# Antibody Fv variants against the putative sulfur carrier protein TsuB

The target is TsuB, a putative sulfur carrier protein. The site considered here spans two helical stretches and the loops leading into them, and it mixes hydrophobic, polar and charged side chains.

Target sequence: MVIKKLDVVTQVCPFPLIEAKAALAEMVSGDELVIEFDCTQATEAIPQWAAEEGHAITDYQQIGDAAWSITVQKA

Starting Fv: VH: QITLKESGPTLVKPTQTLTLTCTFSGFSMSDPSVTVSWIRQPPGKALEWLASINSFDYKFYNPSLKSRLTVTKDTSKNQVVLTMTNMDPVDTATYYCARQLQQYFGYWGQGTLVTVSS VL: DIQMTQSPSSLSTSVGDRVTITCRASQDVLIYLAWYQQKPGKAPKLLIYDASNLLSGVASRFSGSGSGTDFTFTISSLQPEDVATYFCQQGWSESPTFGQGTKLEIK

Every structure and outcome described here is computed, and none is measured. Binder residues carry the label VH or VL and are numbered sequentially along each chain, not by an antibody scheme; unlabelled residues belong to TsuB. Each round makes one change to the running best and is compared with it.

## Round 1: VL W92G

The starting Fv has no reliable pose, so no contacts can be assigned to VL Trp92 in CDR-L3. Predicted affinity falls with glycine. The variant cannot be placed reliably either, which leaves the loss unexplained.

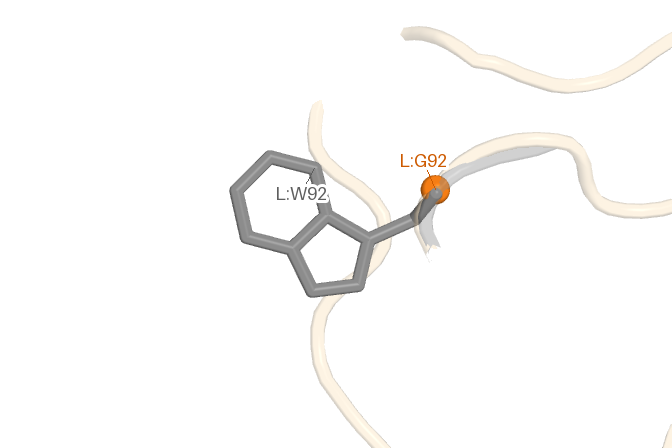
VL W92G, with the old binder overlaid on the new pose, the old side chain gray and the new one orange; target residues, blue in close-ups, are too distant to appear. Only one of the repeated predictions is pictured each time, with dashes for its possible hydrogen bonds; the discussion ignores those that don't recur across predictions.

## Round 2: VH Q102M

VH Gln102 in CDR-H3, whose partners are likewise undefined, becomes methionine. The calculation disfavors the change. The pose stays uncertain, and the starting Fv remains the running best.

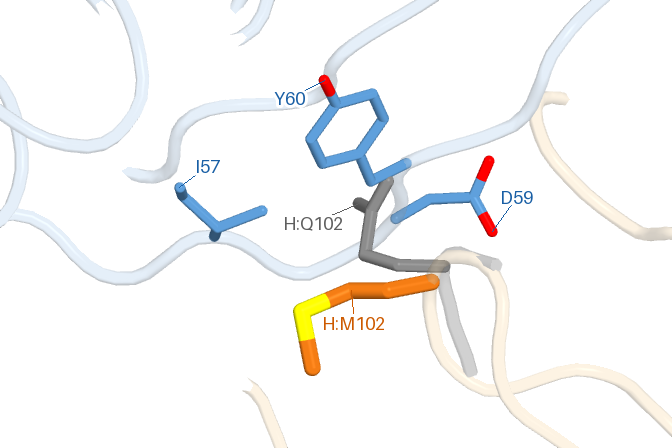
VH Q102M, with the old binder overlaid on the new pose and target Ile57, Asp59 and Tyr60 drawn.

## Round 3: VH F56K

Lysine replaces VH Phe56 in CDR-H2, another residue without assignable contacts. Predicted affinity rises, and the variant becomes the running best. A defined pose emerges in which VH Lys56 lies against Glu19 and forms a salt bridge with it. This charge pairing, unavailable to phenylalanine, probably helps orient the Fv.

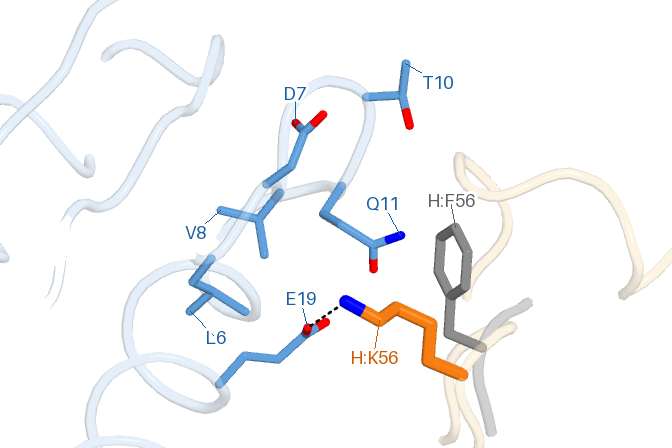
VH F56K with target residues including Thr10, Gln11 and Glu19.

## Round 4: VH F60L

VH Phe60 in CDR-H2 rests against Ile18. Leucine is predicted to stabilize the complex and is carried forward. It touches both Phe15 and Ile18, and may fit this hydrophobic helix surface more easily than a bulky, rigid ring.

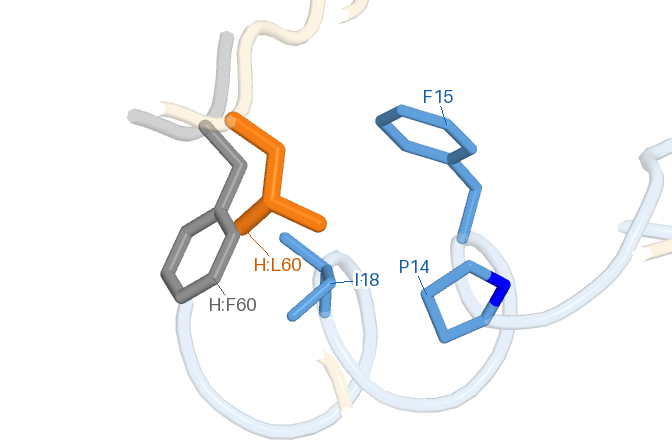
VH F60L with target Pro14, Phe15 and Ile18.

## Round 5: VH L60G

Glycine removes the VH Leu60 side chain that meets Phe15 and Ile18. Predicted affinity is essentially unchanged, and leucine stays. VH Gly60 only grazes Phe15, VL Glu94 gains contact with Pro14, and VH Gln102 loses its hold on Val12 and Cys13. This tolerance suggests that round 4 owes more to removing phenylalanine than to leucine's extra contact.

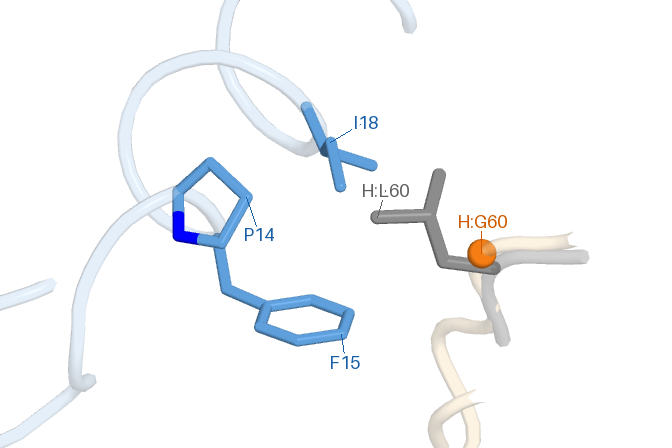
VH L60G with target Pro14, Phe15 and Ile18.

## Round 6: VH S33L

VH Ser33 in CDR-H1 makes only glancing contact with Thr10 and Val12. Leucine is disfavored by the calculation, although it packs against Thr10 and VH Leu60 reaches Pro14. The added contacts do not explain the loss; a larger side chain may be hard to accommodate beside this target loop.

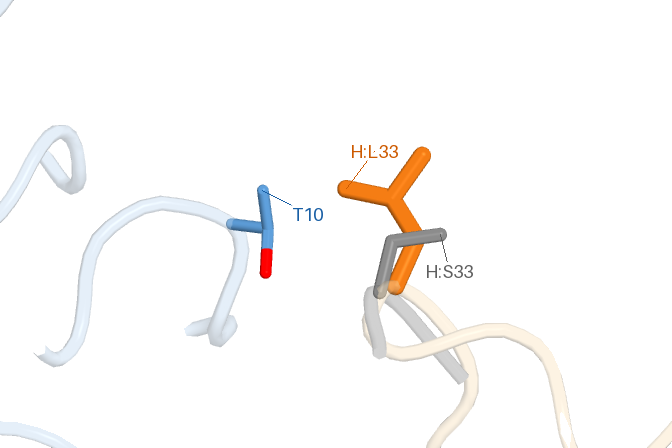
VH S33L with target Thr10.

## Round 7: VH Q102E

VH Gln102 sits against Val12 and hydrogen-bonds to the Cys13 backbone. Glutamate leaves predicted affinity about level and is not adopted. It merely brushes Val12, Cys13 and Cys39, while VH Leu60 gains Pro14. The glutamine's hydrogen bond appears to be dispensable in this design.

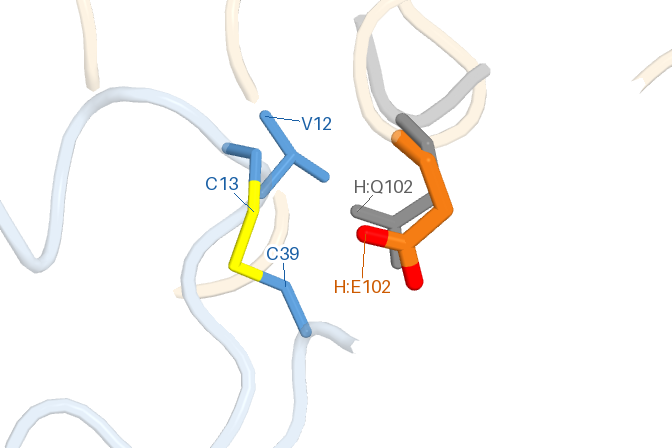
VH Q102E with target Val12, Cys13 and Cys39.

## Round 8: VH S33F

Phenylalanine replaces VH Ser33, which lightly touches Thr10 and Val12. The change is predicted to destabilize the complex. VH Phe33 contacts Thr10, Val12 and Asp38 and makes a backbone-to-backbone hydrogen bond with Thr10. VH Ser55 and VH Lys56 also engage Gln11, but VH Gln102 loses Val12 and Cys13. Since leucine also falls short of serine, bulk here probably costs more than its contacts return.

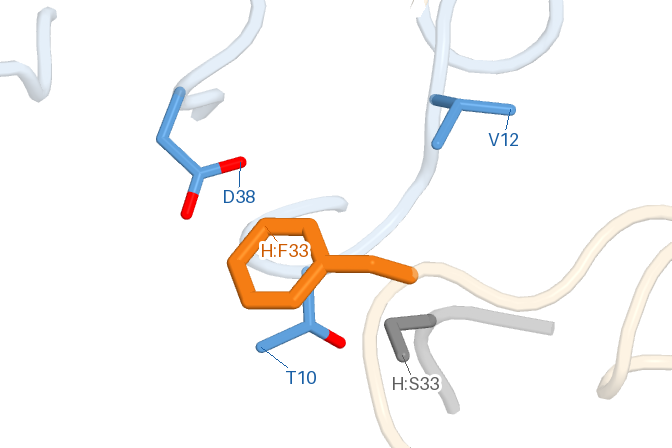
VH S33F with target Thr10, Val12 and Asp38.

## Round 9: VH S52A

VH Ser52 in CDR-H2 lies against Phe15. The calculation is indifferent to alanine, so serine is retained. VH Ala52 keeps the Phe15 contact and VH Leu60 adds Pro14, suggesting that the hydroxyl contributes little.

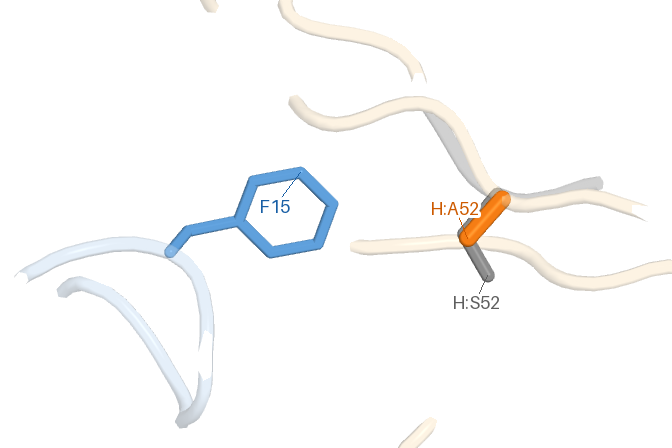
VH S52A with target Phe15.

## Round 10: VL Y32I

VL Tyr32 in CDR-L1 packs against Gln41 and hydrogen-bonds to Glu44. With isoleucine, predicted affinity falls sharply, and the Fv can no longer be placed with confidence. Isoleucine has neither the flat ring nor the hydroxyl, which together probably anchor VL on this polar helix.

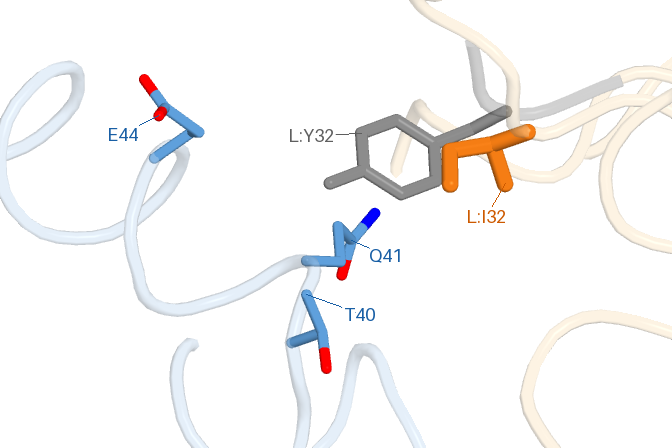
VL Y32I with target Thr40, Gln41 and Glu44.

## Round 11: VH N54L

VH Asn54 in CDR-H2 hydrogen-bonds to Gln11 and touches Phe15. The calculation disfavors leucine. It contacts both residues but cannot supply the side-chain hydrogen bond, a likely source of the loss. A new bond from the VL Gly91 backbone to Gln41 and contact between VL Trp92 and Gln48 do not compensate.

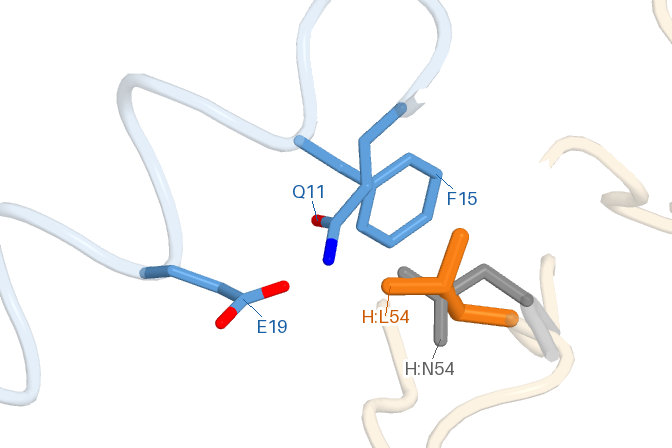
VH N54L with target Gln11, Phe15 and Glu19.

## Round 12: VH Y58M

VH Tyr58 in CDR-H2 lies across Phe15 and Glu19. Methionine has little effect on predicted stability, and tyrosine stays. VH Met58 keeps both contacts and adds Ile18; VH Leu60 and VL Glu94 reach Pro14, while VH Asn54 loses its bond to Gln11. These gains and losses may cancel.

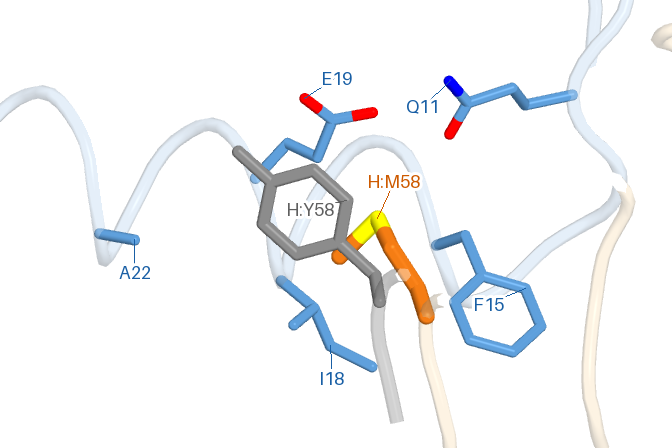
VH Y58M with target Gln11, Phe15, Ile18, Glu19 and Ala22.

## Round 13: VL L30I

VL Leu30 in CDR-L1, which touches Glu44, becomes its isomer isoleucine. Predicted affinity holds steady, leaving the running best in place. The Glu44 contact persists, as might be expected of so similar a side chain. VH Leu60 also gains packing against Pro14, and VL Tyr32 against Glu44.

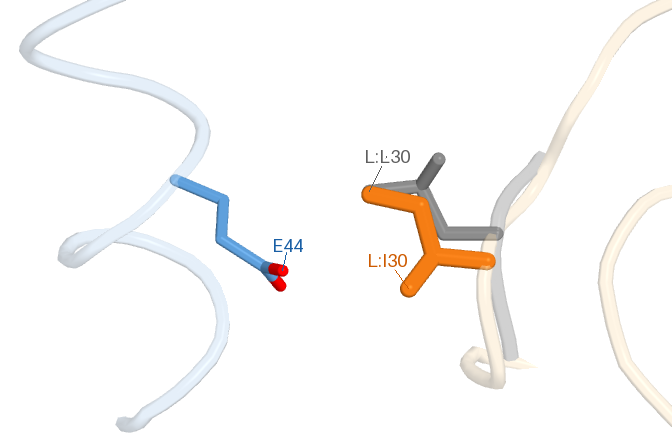
VL L30I with target Glu44.

## Round 14: VH T35A

VH Thr35 in CDR-H1 contacts Phe15. Alanine is strongly favored by the calculation and joins the running best. It still meets Phe15, while VH Leu60 now packs against Pro14 and VL Tyr32 against Glu44. Those two gains also appear in round 13 without benefit, so they are unlikely to explain the result alone. More plausibly, trimming the branched, polar threonine lets the Phe15 ring settle against a small nonpolar surface.

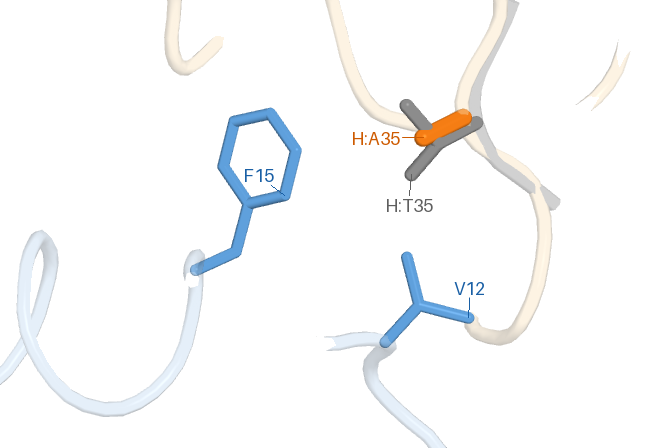
VH T35A with target Val12 and Phe15.

## Round 15: VL L30G

Glycine removes the VL Leu30 side chain from beside Glu44. The change is neutral in the calculation and is not kept. VL Gly30 makes no persistent target contact, so this position appears to be peripheral.

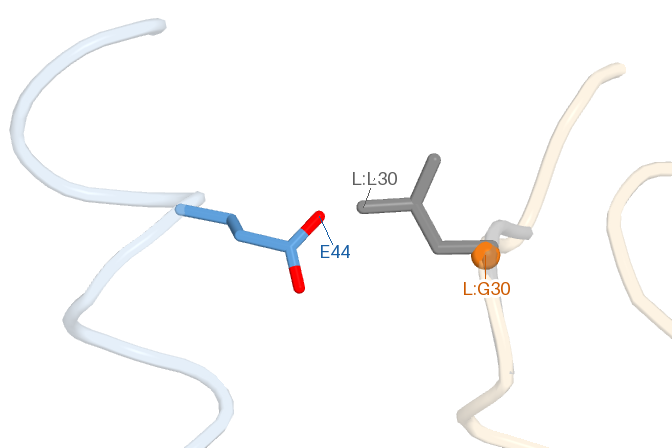
VL L30G with target Glu44.

## Round 16: VH N54L

Leucine again replaces VH Asn54, the partner of Gln11 and Phe15, now with VH Ala35 present. Predicted affinity falls steeply. VH Leu54 touches both residues without the hydrogen bond, and VH Gln102 loses contact with Cys39. A loss in both backgrounds supports a role for the asparagine amide.

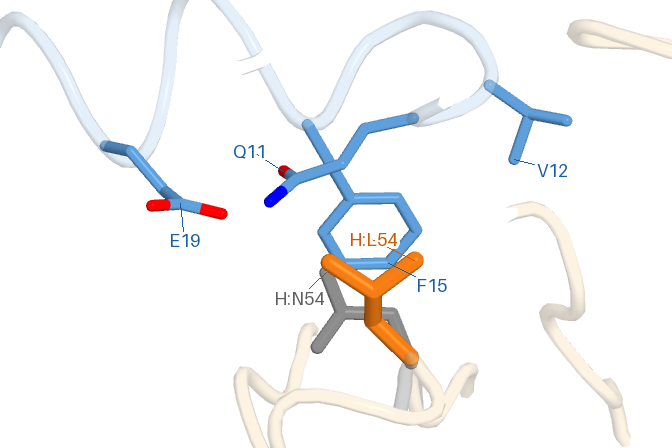
VH N54L with target Gln11, Val12, Phe15 and Glu19.

## Round 17: VH N54R

Arginine puts a long, charged side chain where VH Asn54 meets Gln11 and Phe15. It is predicted to destabilize the complex severely. The Fv adopts a different pose, with VH Arg54 against Thr10. Polarity alone seems insufficient, and the position probably needs a short hydrogen-bonding group.

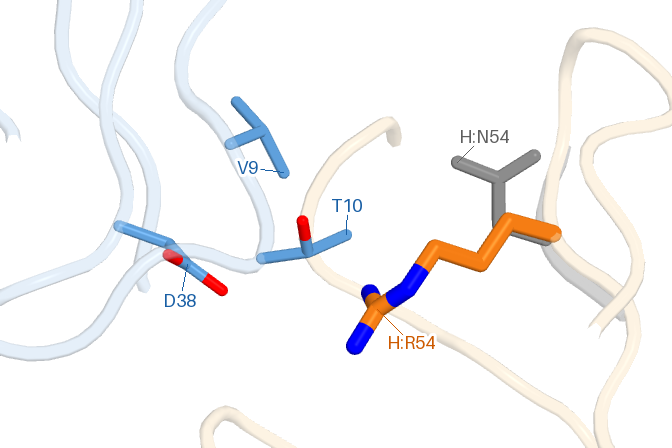
VH N54R, with the old binder overlaid on the new pose and target Val9, Thr10 and Asp38 drawn.

## Round 18: VL W92T

VL Trp92 covers Gln41, Glu44 and Ala45, and its backbone hydrogen-bonds to Gln41. Threonine is heavily disfavored by the calculation. Only the backbone bond survives at this position; VL Tyr32 also loses its packing and hydrogen bond with Glu44, and VH Gln102 loses Cys39. The broad indole probably both covers the helix and supports neighboring contacts, consistent with the loss on glycine in round 1.

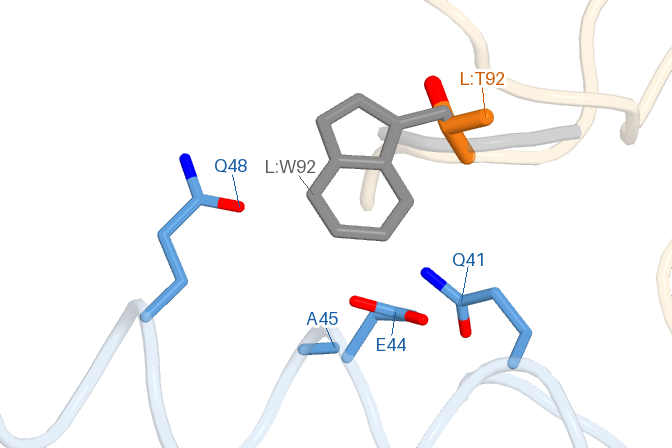
VL W92T with target Gln41, Glu44, Ala45 and Gln48.

## The final design and what TsuB wants from a binder

The best design overall is that of round 14, carrying VH F56K, VH F60L and VH T35A. Its predicted affinity is far above that of the start, and its interface is modelled with confidence.

Final Fv: VH: QITLKESGPTLVKPTQTLTLTCTFSGFSMSDPSVAVSWIRQPPGKALEWLASINSKDYKLYNPSLKSRLTVTKDTSKNQVVLTMTNMDPVDTATYYCARQLQQYFGYWGQGTLVTVSS VL: DIQMTQSPSSLSTSVGDRVTITCRASQDVLIYLAWYQQKPGKAPKLLIYDASNLLSGVASRFSGSGSGTDFTFTISSLQPEDVATYFCQQGWSESPTFGQGTKLEIK

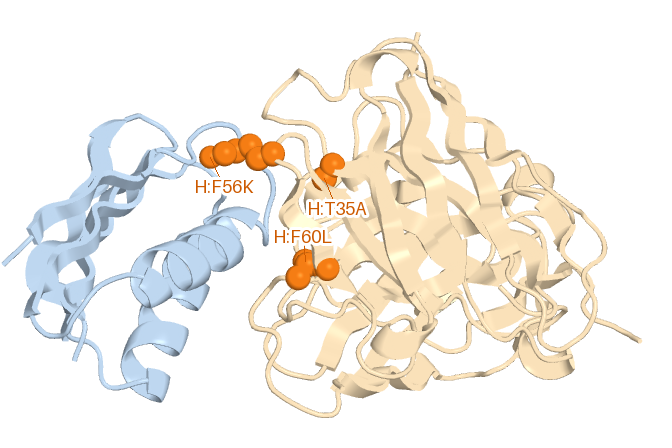
The final complex, with TsuB pale blue, the Fv pale orange and the side chains that differ from the start as orange spheres.

The predictions favor a VH surface that surrounds Phe15 without crowding it. This means a small alanine at VH 35, a short amide at VH 54 to bond with Gln11, and a lysine at VH 56 to pair with Glu19. VH Tyr58 and VH Leu60 complete the patch, although methionine and glycine, respectively, are tolerated.

On the other helix, the predictions favor aromatic side chains, with VL Tyr32 and VL Trp92 over Gln41 and Glu44. VH Gln100 and VH Gln102 bond to the Cys13 backbone, VH Gln103 touches Cys13 and Gln41, and VL Glu94 forms a salt bridge with Lys21. Of these four, only VH Gln102 is varied: it tolerates glutamate, while methionine is disfavored in the starting Fv. VL 30 and VH 52 accept the changes tried.

By the same calculations, a binder should avoid bulky hydrophobic residues at VH 33, phenylalanine at VH 56 or VH 60, leucine or arginine at VH 54, and smaller, nonaromatic replacements for VL Tyr32 or VL Trp92.